Student: The target is a DUF2513 domain-containing protein from Pseudomonas, with this sequence: MKRNIEFAVRLLGFIERNDHEGIGLYREELRQLFENDPISEEVPEDQTWVVVDYHLRLLETAGFVAREADIDGKIGEDNFELTWAGHEYFENNAPSGPVGDLKVRFL

The starting nanobody, numbered sequentially along its chain, is: QVQLVESGGGLVQPRGSLRLSCAASGFTSSILRMSWYRQAPGKEREMVSTIALAIDKTNYSDSVKGRFTISRDNAKNTVYLHMNSLKPEDTAVYYCNAIANNVYPWGQGTQVTVSS

All structures and outcomes here are computed predictions, with no measured affinity behind them.

What does V103L, in the binder's CDR3, do in the first step?

Tutor: It is predicted to stabilize the complex. Val103 has no steady contact, while the longer leucine just brushes the target's His20. The binder's Asn101 also trades a backbone hydrogen bond to target Asn18 for a side-chain one, and some nearby packing is lost, so the cause of the gain is unclear. Leu103 joins the parent sequence, the best design so far.

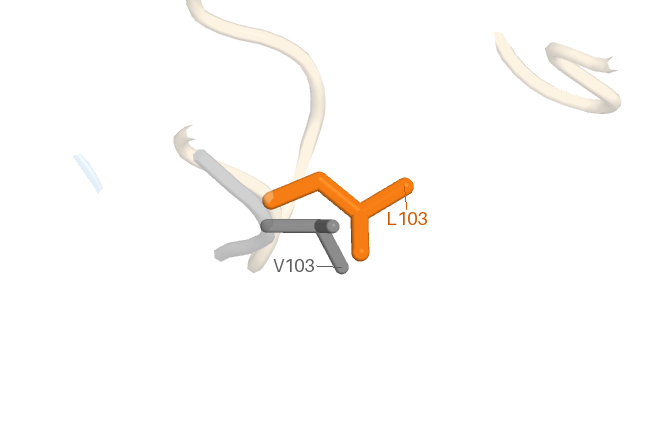
V103L, with the old side chain in gray and the new in orange; target residues, blue in these close-ups, are too distant to be drawn here. Each close-up shows one of several predicted models, with close polar atoms joined by dashes; a bond that most other predictions lack is treated as absent in the text.

Student: What happens with R33V in CDR1?

Tutor: Predicted binding is much weaker, and the parent sequence stands. Arg33 forms a salt bridge with the target's Glu29, hydrogen-bonds to its Gly24 backbone and lies against its Tyr26. Valine lacks the reach and charge for that role, which probably explains why the variant cannot be placed reliably on the target.

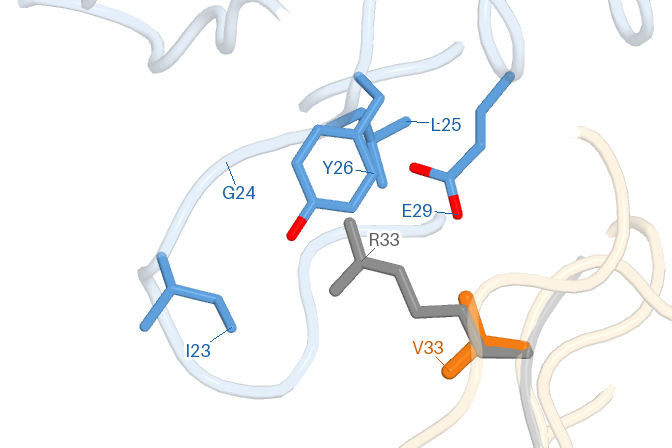
R33V laid onto the earlier design's pose, with target Gly24, Tyr26 and Glu29.

Student: And N101E in CDR3?

Tutor: The modelled interface deteriorates, so Asn101 stays. Glutamate still rests against the target's Leu33 but loses asparagine's hydrogen bond to target Asn18. The longer side chain may fit this spot less well, and new contacts from the binder's Leu32 and Asn59 do not compensate.

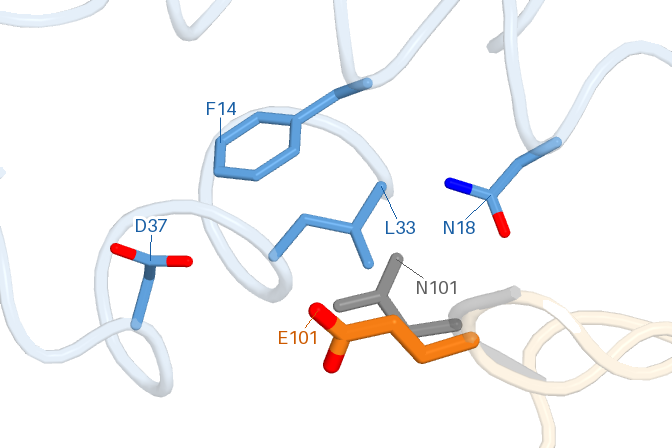
N101E beside target Phe14, Asn18, Leu33 and Asp37.

Student: How does A52L+N102R, spanning CDR2 and CDR3, fare?

Tutor: The pair is predicted to destabilize the complex and is dropped. Leu52 touches the target's Tyr26 as alanine does, but the binder's Ile55 and Lys57 lose their packing on that ring. Arg102 keeps the backbone hydrogen bond to target Asn18 while bringing a positive charge close to target Arg17. Crowding or repulsion could be responsible; this step cannot separate them.

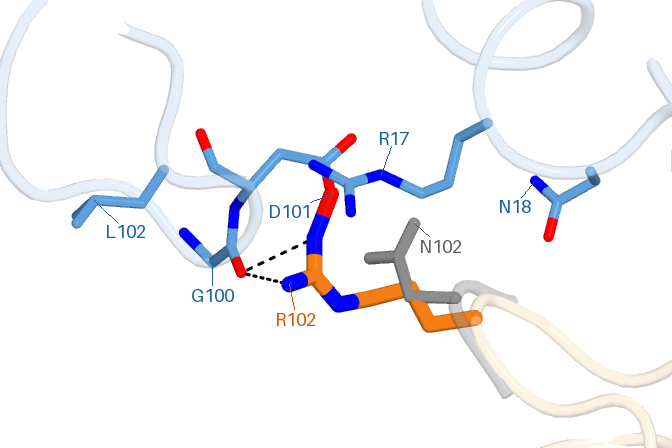
The N102R mutation, with target residues including Arg17 and Asn18.

Student: What about K57P+Y104E, in the same two loops?

Tutor: Predicted binding weakens sharply, and no dependable pose emerges. In the parent sequence, Lys57 lies against the target's Tyr26 and forms salt bridges with its Asp70 and Glu77, while Tyr104 packs against target His20 and hydrogen-bonds to Glu21. Proline removes a complementary charge, and glutamate could put acid beside acid. Either might do the damage, and neither is kept.

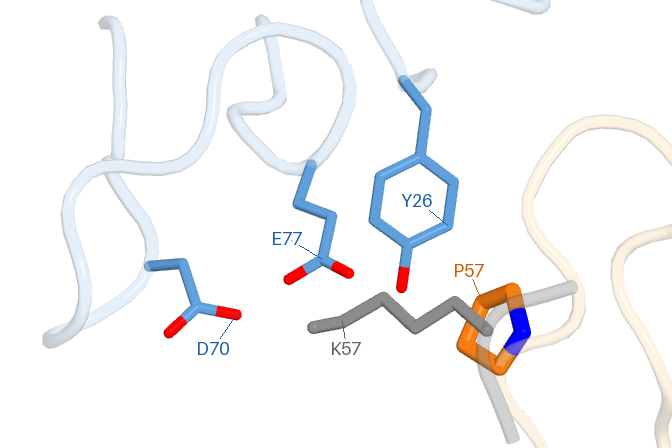
The K57P mutation, with target Tyr26, Asp70 and Glu77.

Student: Suppose position 104 changes alone, with Y104I?

Tutor: The modelled interface deteriorates greatly, so Tyr104 remains. Isoleucine preserves packing on the target's His20 but cannot hydrogen-bond to its Glu21. A branched, nonpolar side chain may suit this polar patch poorly, though the contacts do not establish why the penalty is so large.

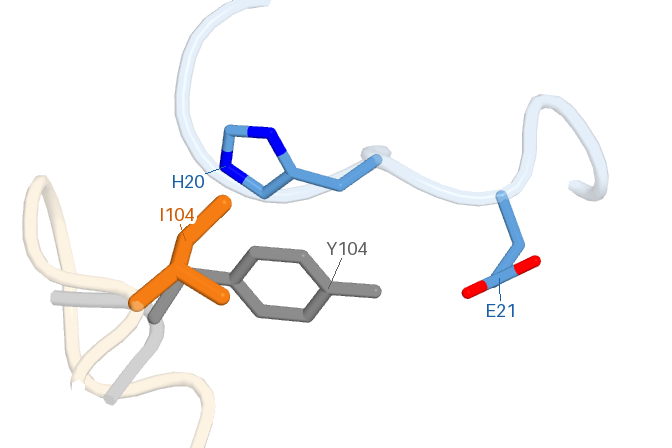
Y104I next to target His20 and Glu21.

Student: And Y104R?

Tutor: This is predicted to destabilize the complex, though less severely. Arginine packs on the target's His20, but loses the hydrogen bond to its Glu21 and forms no salt bridge there. The binder's Asn102 also exchanges its backbone bond to target Asn18 for a hydrogen bond to Arg17. An opposite charge nearby is no guarantee of pairing, and the parent sequence is unchanged.

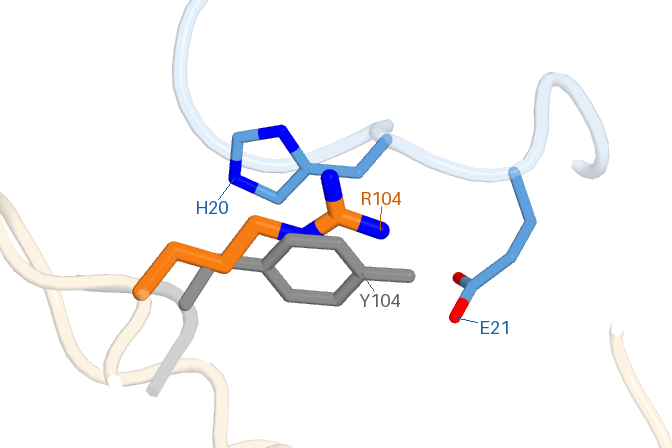
Y104R next to target His20 and Glu21.

Student: What does I99W do in CDR3?

Tutor: Predicted binding is stronger, and Trp99 is carried forward. Isoleucine touches only the target's His20, whereas tryptophan spreads across its Asn18, Asp19, His20, Glu21, Ile23 and Leu25. The broad ring seems to cover a loop surface that isoleucine cannot reach. The binder's Leu103 also gains a backbone hydrogen bond to target His20.

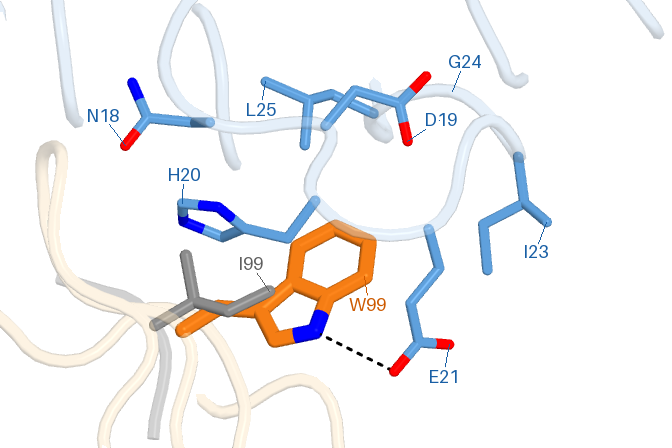
I99W with the target stretch from Asn18 to Glu21 and from Ile23 to Leu25.

Student: What comes of A52V+N102G?

Tutor: The modelled interface improves, and both mutations enter the parent sequence. Val52 retains the contact with the target's Tyr26 and reaches its Glu29 as well. Gly102 gives up packing on target Arg17 but keeps the hydrogen bond to Asn18, which needs only the binder's backbone. A snugger fit at 52 or a freer loop at 102 could help, but neither can be credited alone.

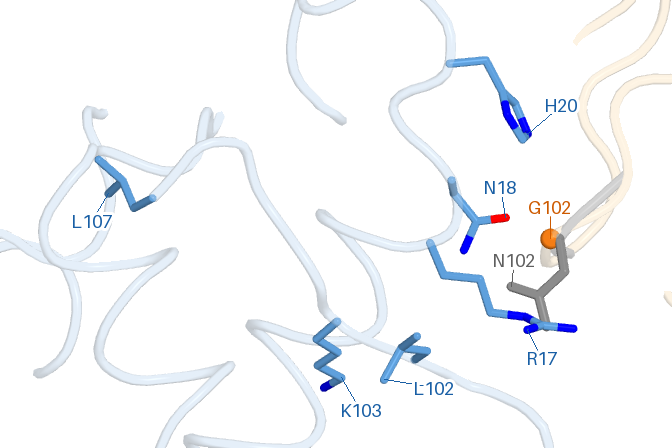
The N102G mutation, with target residues including Arg17, Asn18 and His20.

Student: How about N101D in CDR3?

Tutor: Predicted binding is essentially unchanged, so Asn101 is retained. Aspartate keeps the backbone bond to the target's Asn18 and the packing on its Leu33, adding a side-chain bond to Asn18 and a salt bridge with Arg17. The cost of taking a charge out of water may cancel those gains. Alongside N101E, this suggests that length matters more here than charge, although the parent sequences differ.

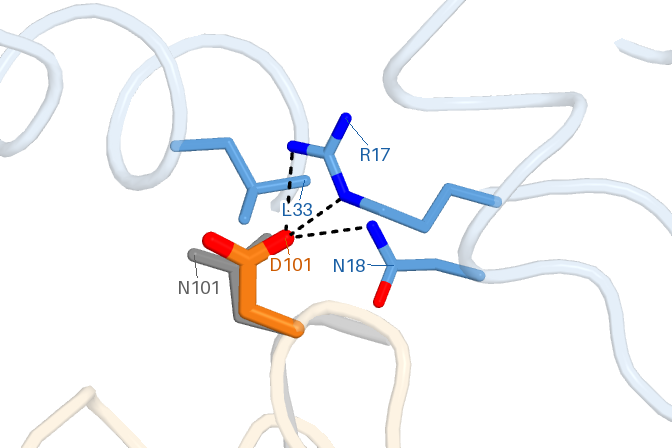
N101D with target Arg17, Asn18 and Leu33.

Student: What follows from L32Q in CDR1?

Tutor: It is predicted to destabilize the complex substantially. Leu32 nestles against the target's Asn18 and Leu33, while glutamine only grazes its Glu29 and Gln32. The binder's Arg33 leaves target Tyr26 and gains salt bridges with Asp19 and Glu21, and binder Ala54 loses target Glu28. Leucine stays, and is plausibly a hydrophobic anchor that keeps its neighbours in place.

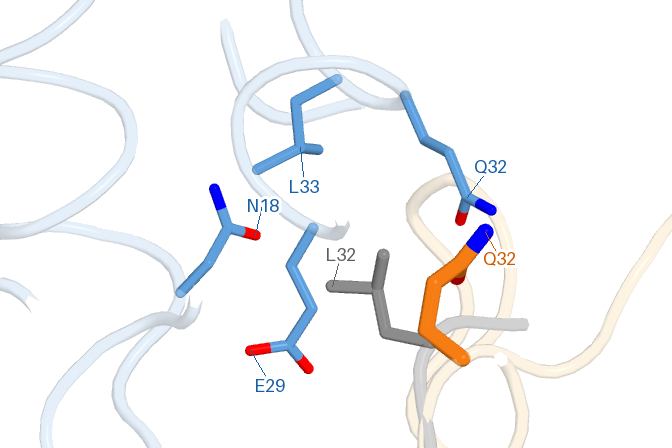
L32Q among target Asn18, Glu29, Gln32 and Leu33.

Student: And I55P in CDR2?

Tutor: Predicted binding is weaker, so Ile55 is kept. Proline touches the same target residues as isoleucine: Tyr26, Glu28 and Glu77. Elsewhere, the binder's Arg33 again leaves target Tyr26 for Asp19 and Glu21, and binder Leu32 and Trp99 lose some packing. Proline's constrained backbone may shift how the nanobody sits.

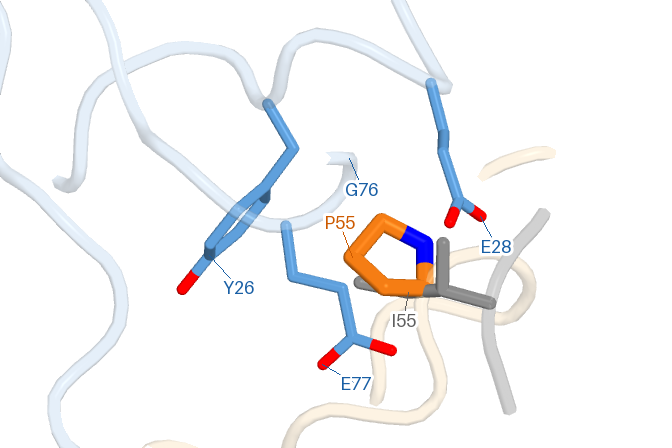
I55P with target Tyr26, Glu28, Gly76 and Glu77.

Student: What is the effect of G102R in CDR3?

Tutor: The modelled interface deteriorates, and Gly102 stays. Arginine gains a salt bridge with the target's Glu16, plus packing and a backbone hydrogen bond with its Arg17. However, glycine's bond to target Asn18 disappears, and the binder's Asn101 moves off target Leu33 toward Arg17 and His20. The loop appears to rearrange around the large side chain, so new contacts need not mean a better fit.

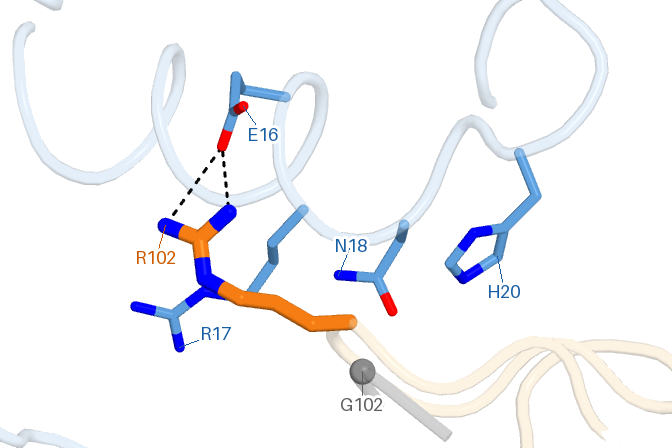
G102R with target Glu16, Arg17, Asn18 and His20.

Student: How does A54N+W99I, in CDR2 and CDR3, turn out?

Tutor: Predicted binding is far weaker, and both are discarded. Position 54 swaps the target's Glu28 for its Gln32, and Ile99 reaches only target Asn18 and His20, abandoning Asp19, Glu21 and Ile23. The binder's Arg33 and Ile55 also lose target Tyr26. Given the earlier gain from I99W, removing the ring probably contributes, but the share of A54N is unknown.

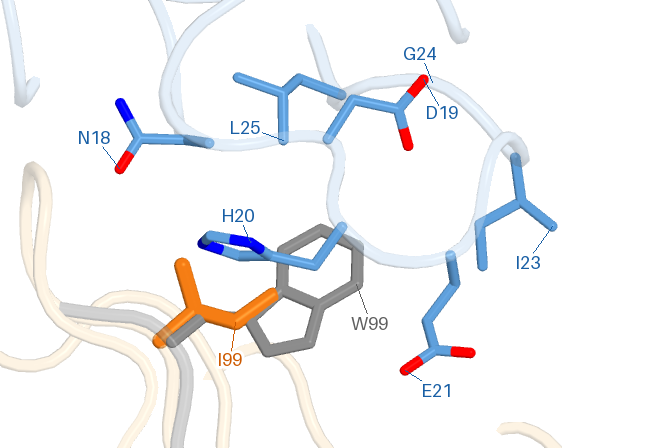
The W99I mutation, with target Asn18, Asp19, His20, Glu21 and Ile23.

Student: What about W99S by itself?

Tutor: The mutation is predicted to destabilize the complex, so Trp99 remains. In place of tryptophan's broad coverage, serine only skims the target's Asn18 and His20. Binder Leu103 loses its backbone bond to that histidine, Arg33 loses target Tyr26, and Lys57 loses target Glu77. The ring may therefore steady contacts well beyond its own.

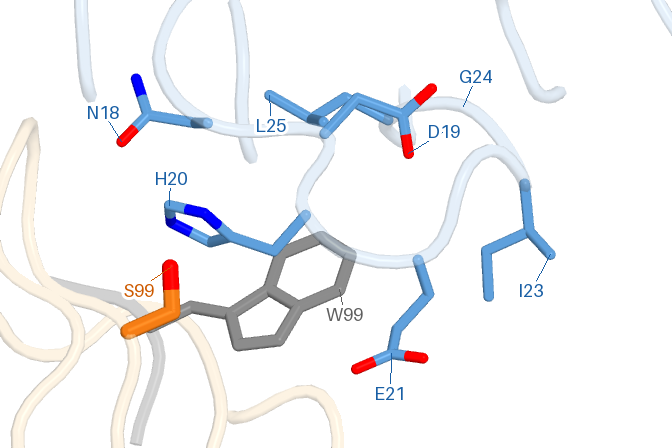
W99S with target Asn18, Asp19, His20, Glu21 and Ile23.

Student: What does Y104N do in CDR3?

Tutor: The modelled interface is about as good as before, and the parent sequence keeps Tyr104. Asparagine packs on the target's His20 without the hydrogen bond to its Glu21, so that bond looks dispensable here. A neutral polar residue may suit the site better than isoleucine or arginine. Alternatively, Trp99, absent in those steps, may make the position more forgiving.

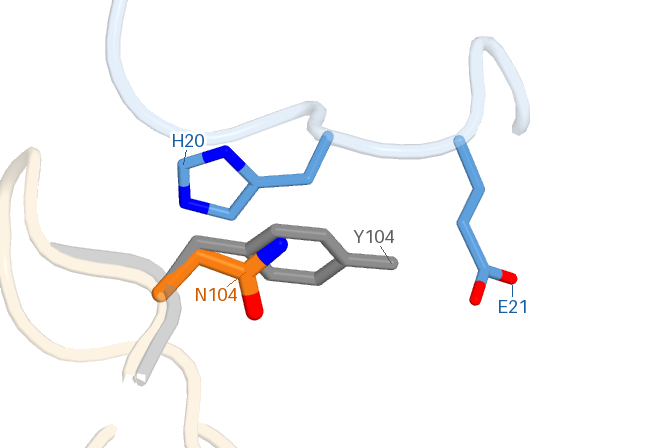
Y104N next to target His20 and Glu21.

Student: And W99I+N101M, both in CDR3?

Tutor: Predicted binding falls steeply, and the pair is not adopted. Ile99 touches only the target's His20. Met101 packs against target Phe14 and Leu33 but lacks asparagine's backbone bond to Asn18. The binder's Arg33, Lys57 and Leu103 lose the same contacts as with W99S, which hints that the missing ring matters, though methionine's part cannot be isolated.

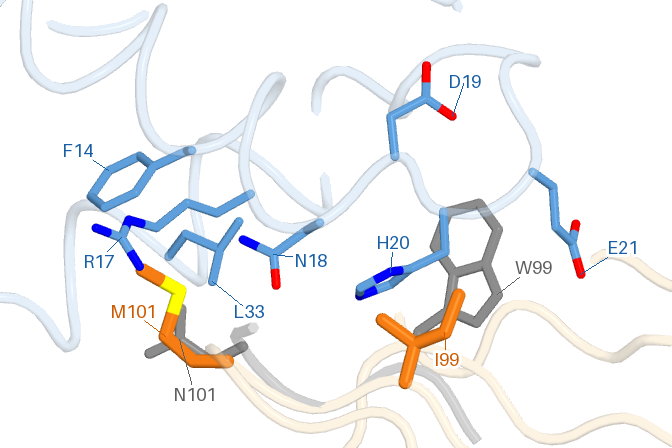
W99I+N101M, with target residues including Phe14, Asn18, His20 and Leu33.

Student: Which design is best overall?

Tutor: The one carrying A52V+I99W+N102G+V103L. Its predicted binding is much stronger than the starting design's, and its interface is modelled with confidence. Its sequence is: QVQLVESGGGLVQPRGSLRLSCAASGFTSSILRMSWYRQAPGKEREMVSTIVLAIDKTNYSDSVKGRFTISRDNAKNTVYLHMNSLKPEDTAVYYCNAWANGLYPWGQGTQVTVSS

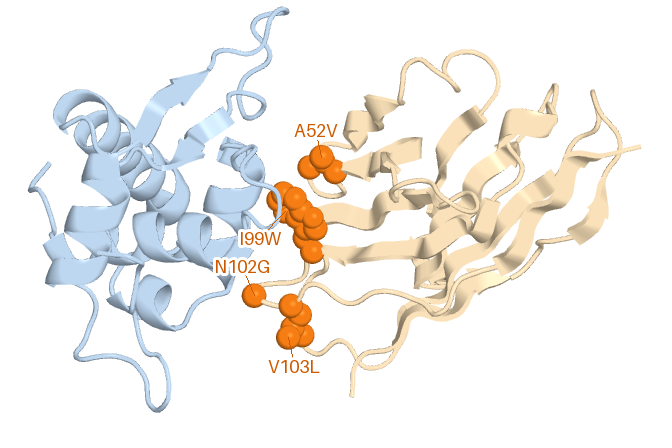
The whole final complex, with the target in pale blue, the binder in pale orange and side chains that differ from the start as orange spheres.

Student: So what does this target want from a binder?

Tutor: The predictions favor a broad aromatic side chain, Trp99, over the target's Asn18 to Ile23 stretch, hydrophobic Leu32 against its Asn18 and Leu33, and long, positive Arg33 reaching its Gly24, Tyr26 and Glu29. In CDR2, the favored design puts nonpolar Val52, Ala54 and Ile55 around target Tyr26 and Glu28, with Lys57 facing target Asp70 and Glu77, though only position 55 is changed on its own.

In CDR3, they favor short, polar asparagine or aspartate at 101, with Gly102 and Leu103 offering backbone hydrogen bonds to target Asn18 and His20. Tyrosine or asparagine serves at 104. The unvaried framework residue Tyr37 hydrogen-bonds to target Glu21.

The predictions argue against smaller residues at 99, glutamine at 32, valine at 33, proline at 55, glutamate at 101, arginine at 102, and isoleucine or arginine at 104. They also caution against chasing extra salt bridges, which bring no predicted gain here when they displace existing packing.